Target, putative fimbrial protein Z, a LuxR/UhpA-family transcriptional regulator from Vibrio: MKKHLNILIADTQPVFREGLDLIIRQRMNVDGIFHADKQTEVFNTLKEKSIDIIIMDIFLLDCNAIQITRTIINRGFDGVIIFLTAQEISNYSALVAKEGARGCLSKREDSRVIVDALITASKGYSVFKKDVTNDRPLLSIREKMVFDYLVKGHCNQEIASLLSLSEKTISTYKCRILRKFNVKSIVEILNITQVEDYCS

Starting binder, a 74-residue minibinder: SSEALEILEELYEDFERFAKKYKESGNKDEEIYQVLQDLFSMGMQLYMEYGDDDEEIKELFERLERLARKVFYN

In silico complex, binder last:
């Protein structure tokens, strides 16, 4: 049955919430749009209103919103949680999906893309951005730089010096890259890439 | 685990150093900002994996989060 939606926007920036509110009302069938900038307001709204979609930034004034997503779902929320953030979504998409969110989008997206994702999510679909090539995970800009140094044969110590980071931080970058590719070594990534190049 | 805590400690130290450089740039250096975003998300991942069971990781991540808010949300 088609119904008008109730939407909660949880974000610290009033001008952003007001702008998003206006765009949603222009393009979606909504009964109400509610605002929050801290977790107490989120939970009070969920107690008092039947919310269909929560749009959530990574930071609220009093918490990080990833932390409370698990609690929202465990308390019986049966709607959809979509993260909308100014942060690099490549760093967060897998993490928020594991916690039960149905999407993670950039605030830099065109408003039409954001609204289309909300409509799609309201129909029960996940709306996570896929890798451009379909055969590569989404790496951050800096992860791509670290990866490039690794394939050129630089050791962690050299990369740490070049980027002014600790060797443990470079090792952490390497581990994230390997985890995103679901492999155990950089060599395995190169072998997969070479196979795909020949399989055209 | 003690390995995760050691990693988070080094992430925190790198974050502090880069946050200082970012402030010195007038909060404008995009390359430094990208590093700060990566470091914080790495800390968040450790927190979500271990923070419920490791109070030291939880407390250190909470310190990192307070610092990151000053950088990301002025």
């Amino acid at each position: 049955m088609k119904k008008h939606l109730n939407i909660l926007i949880a974000d610290t920036q009033p001008v952003f919430r007001e702008g998003l509110d206006l765009i949603i009302r222009q393009r979606m069938n909504v009964d109400g749009i509610f605002h929050a900038d801290k977790q107490t307001e989120v939970f009070n709204t969920l107690k008092e209103k039947s919310i269909d979609i929560i749009i959530m930034d990574i930071f609220l004034l009093d918490c990080n919103a990833i932390q409370i997503t698990r609690t929202i779902i465990n308390r019986g929320f049966d709607g959809v949680i979509i993260f909308l953030t100014a942060q690099e979504i490549s760093n967060y998409s897998a993490l928020v999906a594991k916690e039960g969110a149905r999407g993670c989008l950039s605030k830099r997206e065109d408003s039409r893309v954001i609204v289309d994702a909300l409509i799609t999510a309201s129909k029960g679909y996940s709306v996570f951005k896929k890798d451009v090539t379909n055969d590569r995970p989404l790496l951050s800009i800096r992860e791509k730089m670290v990866f490039d140094y690794l394939v050129k044969g630089h050791c962690n110590q050299e990369i740490a010096s070049l980027l002014s980071l600790s060797e443990k931080t470079i090792s952490t970058y390497k581990c994230r890259i390997l985890r995103k590719f679901n492999v155990k070594s950089i060599v395995e990534i190169l072998n997969i890439t070479q196979v795909e190049d020949y399989c055209s | 685990s003690s390995e995760a805590l050691e990693i988070l400690e080094e992430l925190y130290e790198d974050f502090e150093r880069f946050a200082k450089k970012y402030k010195e740039s007038g909060n404008k250096d995009e390359e430094i900002y990208q590093v700060l975003q990566d470091l914080f998300s790495m800390g968040m991942q450790l927190y979500m994996e271990y923070g419920d069971d490791d109070e030291e990781i939880k407390e250190l991540f909470e310190r990192l989060e307070r610092l990151a808010r000053k950088v990301f949300y002025n």

The site spanned two regions of the target. One included Phe59, Ile66 and Leu95; the other ran from the Ser164–Ser166 loop along a helix bearing Lys168, Tyr173 and Arg176, with Arg142 nearby. Binder helix 2 bridged both, helix 1 lay by the loop, and helix 3 met Phe59. All structures and binding outcomes here were computed, not measured. Each mutant of the binder was compared with the running best.

The first mutant combined p.Asp38Ala and p.Phe61Ile. Asp38 had hydrogen-bonded to target Asn91, Ser140 and Tyr173, while Phe61 grazed target Asn64. It was a much poorer predicted binder and could not be placed reliably. Alanine cannot make those side-chain bonds, which may explain the loss.

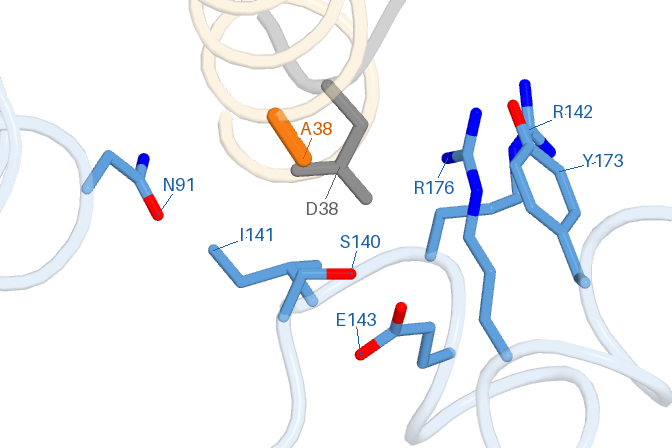
p.Asp38Ala near target Asn91, Ser140 and Tyr173, with the old side chain gray, the new one orange and target residues blue. Throughout, dashed lines are the polar contacts of just the one model drawn; the text counts only contacts that most of the models share.

In p.Met42Ile with p.Met48Phe, two methionines changed: Met42 had rested on target Thr172, Tyr173 and Arg176, and Met48 on target Ile66, Gln67, Leu95 and Glu99. The pair was predicted to weaken binding greatly, leaving no dependable binding mode. Branched or aromatic side chains may fit these surfaces less readily than flexible methionine.

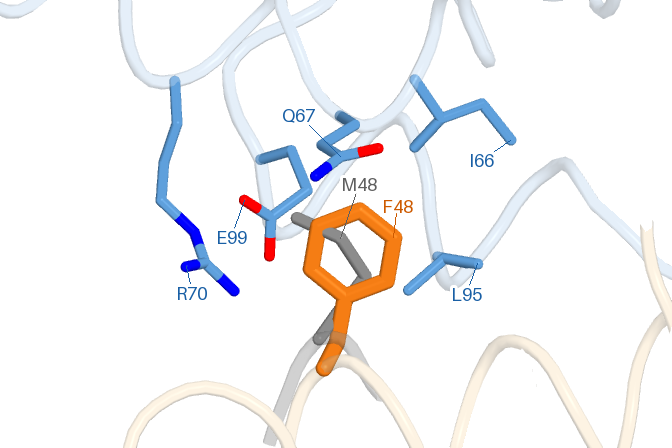
p.Met48Phe beside target Ile66, Gln67, Leu95 and Glu99.

The mutations p.Leu39Thr and p.Glu65Trp replaced a leucine lying against target Leu165 and a glutamate bonded to the backbone of target Asn64. This mutant was a poorer predicted binder, with an uncertain placement. Threonine offers less nonpolar surface and tryptophan cannot accept that hydrogen bond, so either could have been responsible.

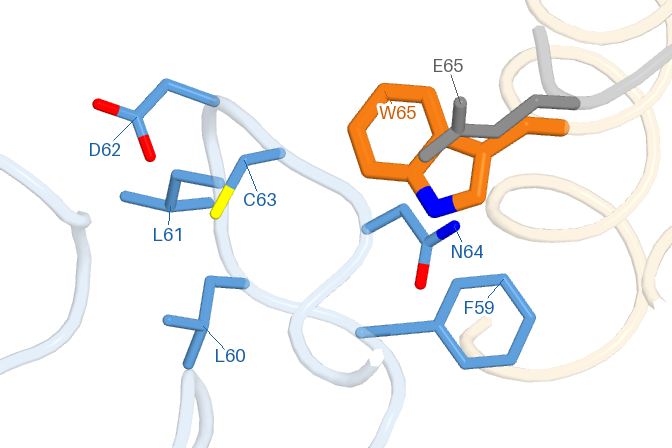
p.Glu65Trp along target residues Phe59 to Asn64.

Next, p.Met42Trp and p.Glu65Phe put aromatic rings where methionine had met target Tyr173 and glutamate had bonded to target Asn64. They were predicted to weaken binding sharply, and no trustworthy complex emerged. Crowding at position 42 or the missing bond at 65 were plausible causes.

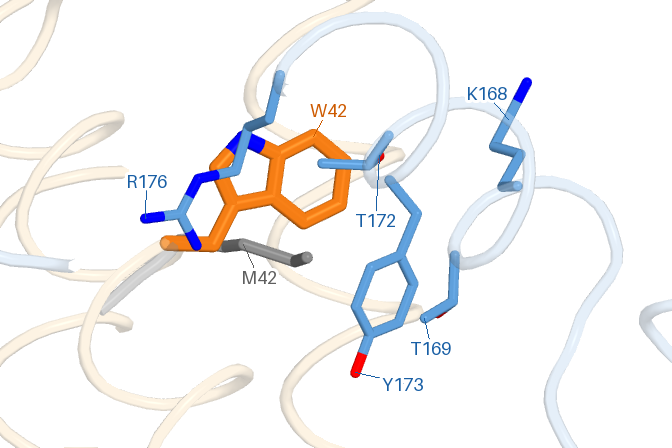
p.Met42Trp, overlaid on the earlier design's pose, near target Thr172, Tyr173 and Arg176.

Another mutant carried p.Ile7Thr and p.Lys23Ala. Ile7 had brushed target Lys168 and Thr172, and Lys23 had no lasting contact. It was a better predicted binder and became the running best. Thr7 brushed the same residues and Ala23 stayed clear, so the contacts did not explain the gain.

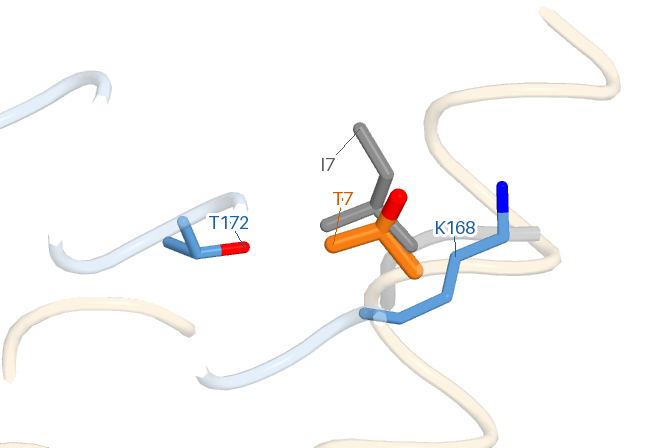
p.Ile7Thr near target Lys168 and Thr172.

Helix 1 then received p.Glu10Ala and p.Phe18Trp. Glu10 had hydrogen-bonded to target Ser166 and touched Lys168; Phe18 had leaned on target Ser164 and Leu165. Together they were predicted to strengthen binding greatly, and both were kept. Ala10 touched only Lys168, while Trp18 retained the packing and added a hydrogen bond to the Ser164 backbone. Tryptophan's ring NH, which phenylalanine lacks, may have helped anchor the loop.

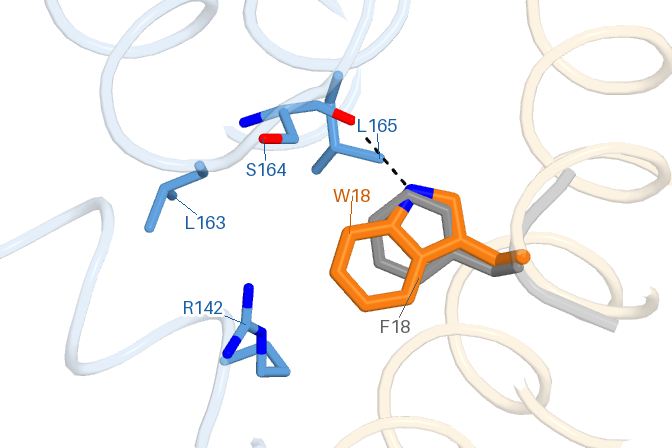
p.Phe18Trp beside target Leu163, Ser164 and Leu165.

The single mutation p.Val35Asn altered a residue nestled against target Arg142. It gave a better predicted binder and was carried forward. Asn35 still touched Arg142, but a few contacts elsewhere lapsed, including binder Trp18 with target Leu165. A polar amide may suit an arginine neighbor, though no new bond accounted for the gain.

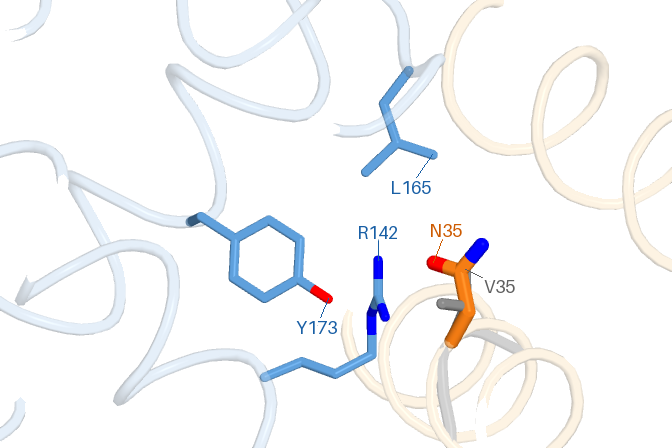
p.Val35Asn near target Arg142, Leu165 and Tyr173.

With p.Asn35Asp and p.Asp52Leu, the residue beside target Arg142 became acidic, and the aspartate salt-bridged to target Arg70 became nonpolar. The result was a far poorer predicted binder. Asp35 formed a salt bridge with Arg142, but Leu52 hardly reached Arg70, and binder Leu39 lost target Leu165. The new charge pair apparently could not offset those losses.

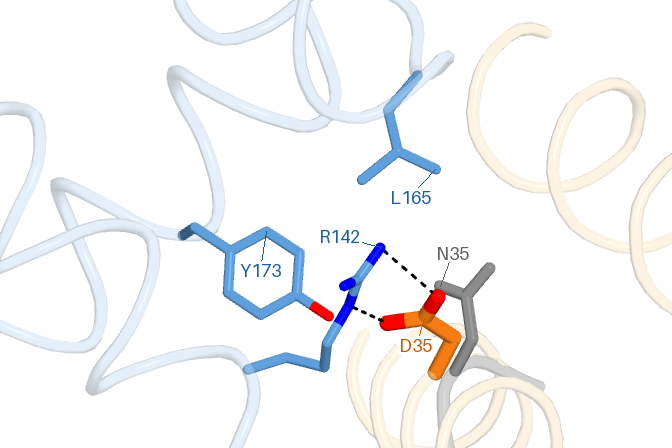
p.Asn35Asp near target Arg142, Leu165 and Tyr173.

The pair p.Glu31Tyr and p.Met42Asp changed a glutamate that skimmed target Arg142 and the methionine on target Thr172, Tyr173 and Arg176. It was predicted to weaken binding severely, with no credible placement. Short, charged aspartate probably could not replace methionine's packing. All three replacements of Met42 thus lost ground, although each had a companion mutation.

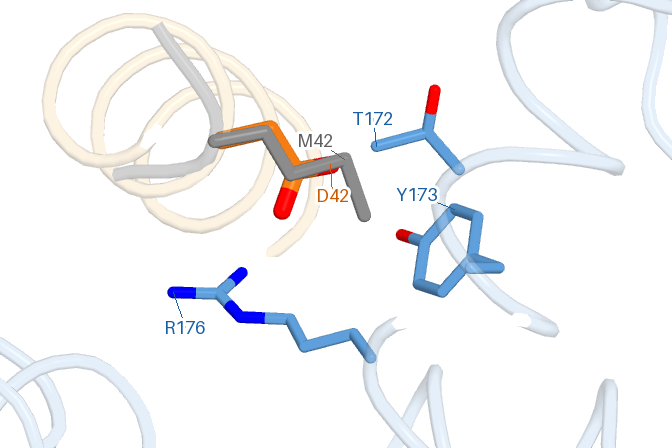
p.Met42Asp, overlaid on the earlier design's pose, near target Thr172, Tyr173 and Arg176.

In p.Glu6Lys with p.Trp18Phe, the outgoing residues had made a salt bridge to target Lys168 and a hydrogen bond to the backbone of target Ser164. The mutant was a poorer predicted binder. Lys6 and Phe18 still touched the target, but both polar links were gone. Setting lysine against lysine may have added repulsion.

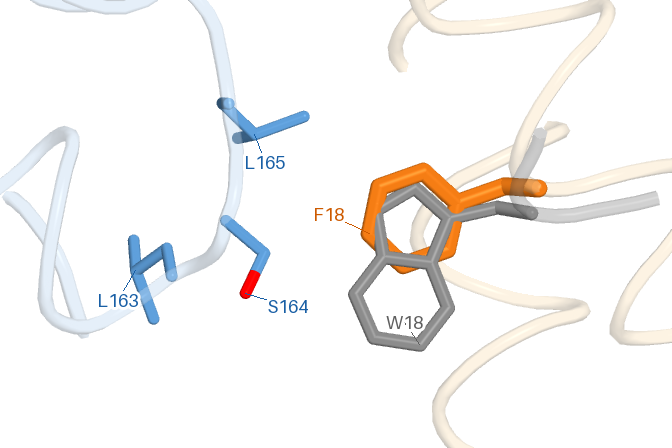
p.Trp18Phe beside target Leu163, Ser164 and Leu165.

The mutations p.Glu6Tyr and p.Glu49Ser removed two acids, one paired with target Lys168 and one just reaching target Arg179. These were predicted to weaken binding. Tyr6 lay against Lys168 without a salt bridge, and Ser49 made no regular contact. Both Glu6 mutants suggested that packing alone was no substitute for charge pairing there.

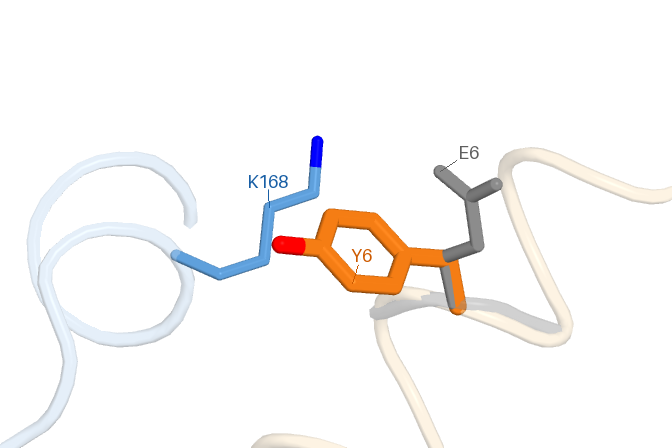
p.Glu6Tyr next to target Lys168.

Then came p.Arg17Glu and p.Phe61Asn. Arg17 had hydrogen-bonded to the backbone of target Ser164, and Phe61 had only grazed target Asn64. A poorer predicted binder resulted. Neither new residue held a contact. Glutamate cannot donate a hydrogen bond to a backbone carbonyl, and losing phenylalanine may also have loosened the binder's own fold.

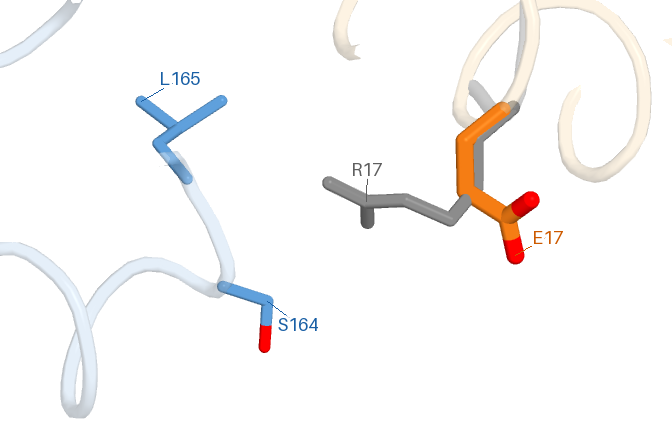
p.Arg17Glu near target Ser164 and Leu165.

Helix 2 took p.Gln34Tyr and p.Gln45Glu. Gln34 had sat against target Ile141 and Arg142; Gln45 had lightly touched target Leu95, Arg176 and Arg179. The mutations were predicted to strengthen binding, and both entered the running best. Glu45 packed against Leu95 and formed salt bridges with both arginines. Tyr34 met Glu88 and Ile141, and binder Gln37 gained a bond to the backbone of target Glu88. Charge complementarity probably helped, although the two mutations were not separated.

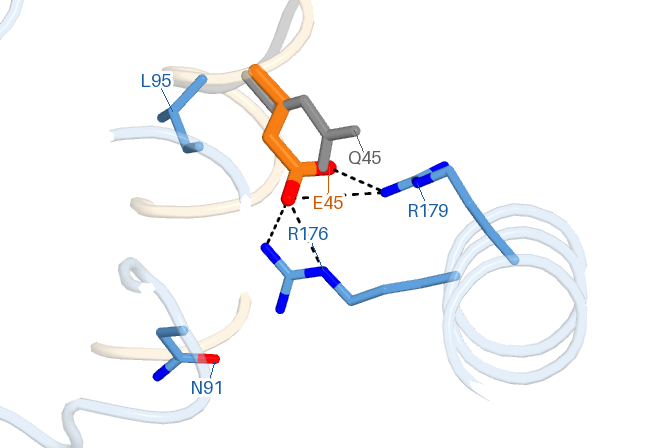
p.Gln45Glu among target Asn91, Leu95, Arg176 and Arg179.

A further mutant joined p.Met44Gln to p.Arg69Ile. Met44 had packed against target Asn64, Ile66 and Leu95; Arg69 had covered target Phe59 and bonded to the backbone of Leu60 and Cys63. It was a much poorer predicted binder whose position remained unresolved. Glutamine likely suited the nonpolar patch less well, and isoleucine could not supply arginine's hydrogen bonds.

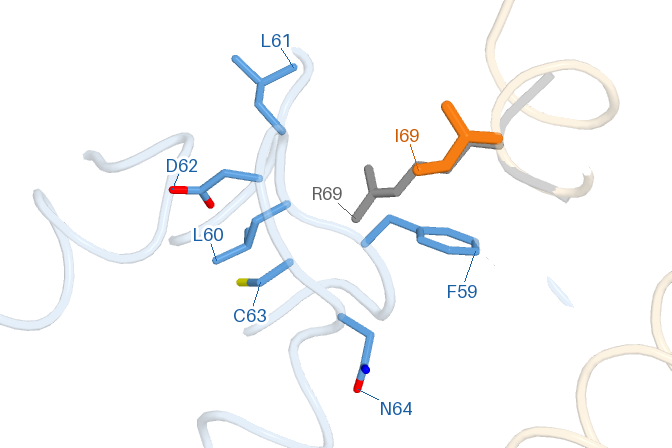
p.Arg69Ile, overlaid on the earlier design's pose, along target residues Phe59 to Asn64.

The combination of p.Asp14Gln and p.Arg69Met changed that same arginine and an aspartate hydrogen-bonded to target Ser166 and Thr169. It was predicted to weaken binding substantially. Gln14 kept a bond to the Ser166 backbone but lost those to both hydroxyls. Met69 lay on target Phe59 and Leu61 without bonding to the backbone. Packing again seemed unable to replace polar links.

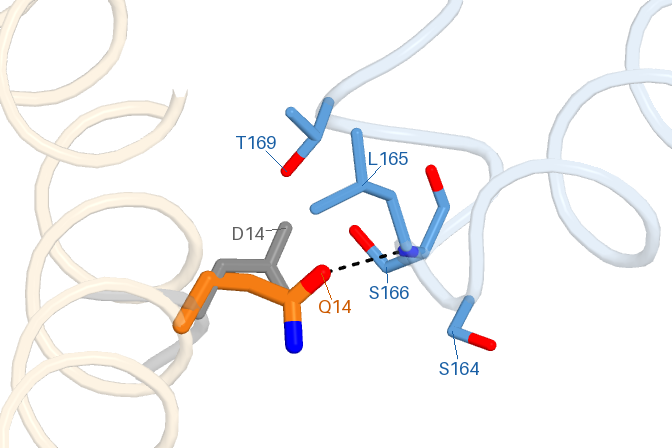
p.Asp14Gln beside target Ser164, Leu165, Ser166 and Thr169.

The best design overall carried p.Ile7Thr, p.Glu10Ala, p.Phe18Trp, p.Lys23Ala, p.Gln34Tyr, p.Val35Asn and p.Gln45Glu. It was a far better predicted binder than the start, with a confidently modelled interface.

Final binder: SSEALETLEALYEDFERWAKKYAESGNKDEEIYYNLQDLFSMGMELYMEYGDDDEEIKELFERLERLARKVFYN

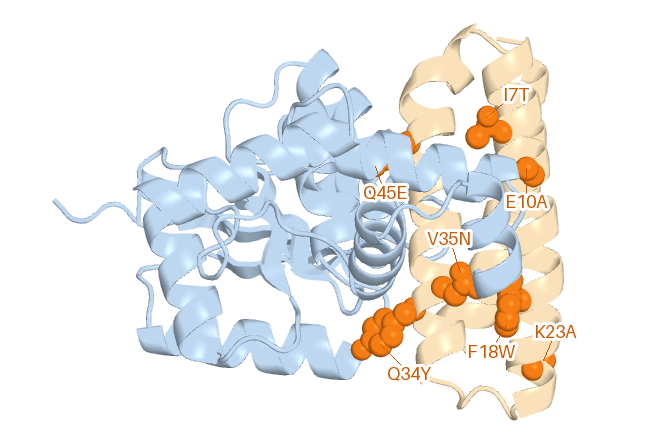
The final complex, with the target pale blue, the binder pale orange and side chains that differ from the start as orange spheres.

The predictions favored a binder whose helix 2 offered flexible nonpolar side chains: Met42 against target Tyr173, and Met44 and Met48 against target Ile66 and Leu95. Around them, they favored acids at binder positions 6, 45 and 52, facing target Lys168, the Arg176–Arg179 pair and Arg70, respectively. Short carboxylates at 14 and 38 suited the target's hydroxyl and amide groups. Donors at Arg17, Trp18 and Arg69 held exposed target backbone, and asparagine was preferred to valine at 35.

The predictions argued against branched, bulky or charged replacements for Met42, a positive charge facing target Lys168, and trading hydrogen bonds or salt bridges for packing alone. Because nearly all mutations came in pairs, most of these preferences remained inferences about the individual positions.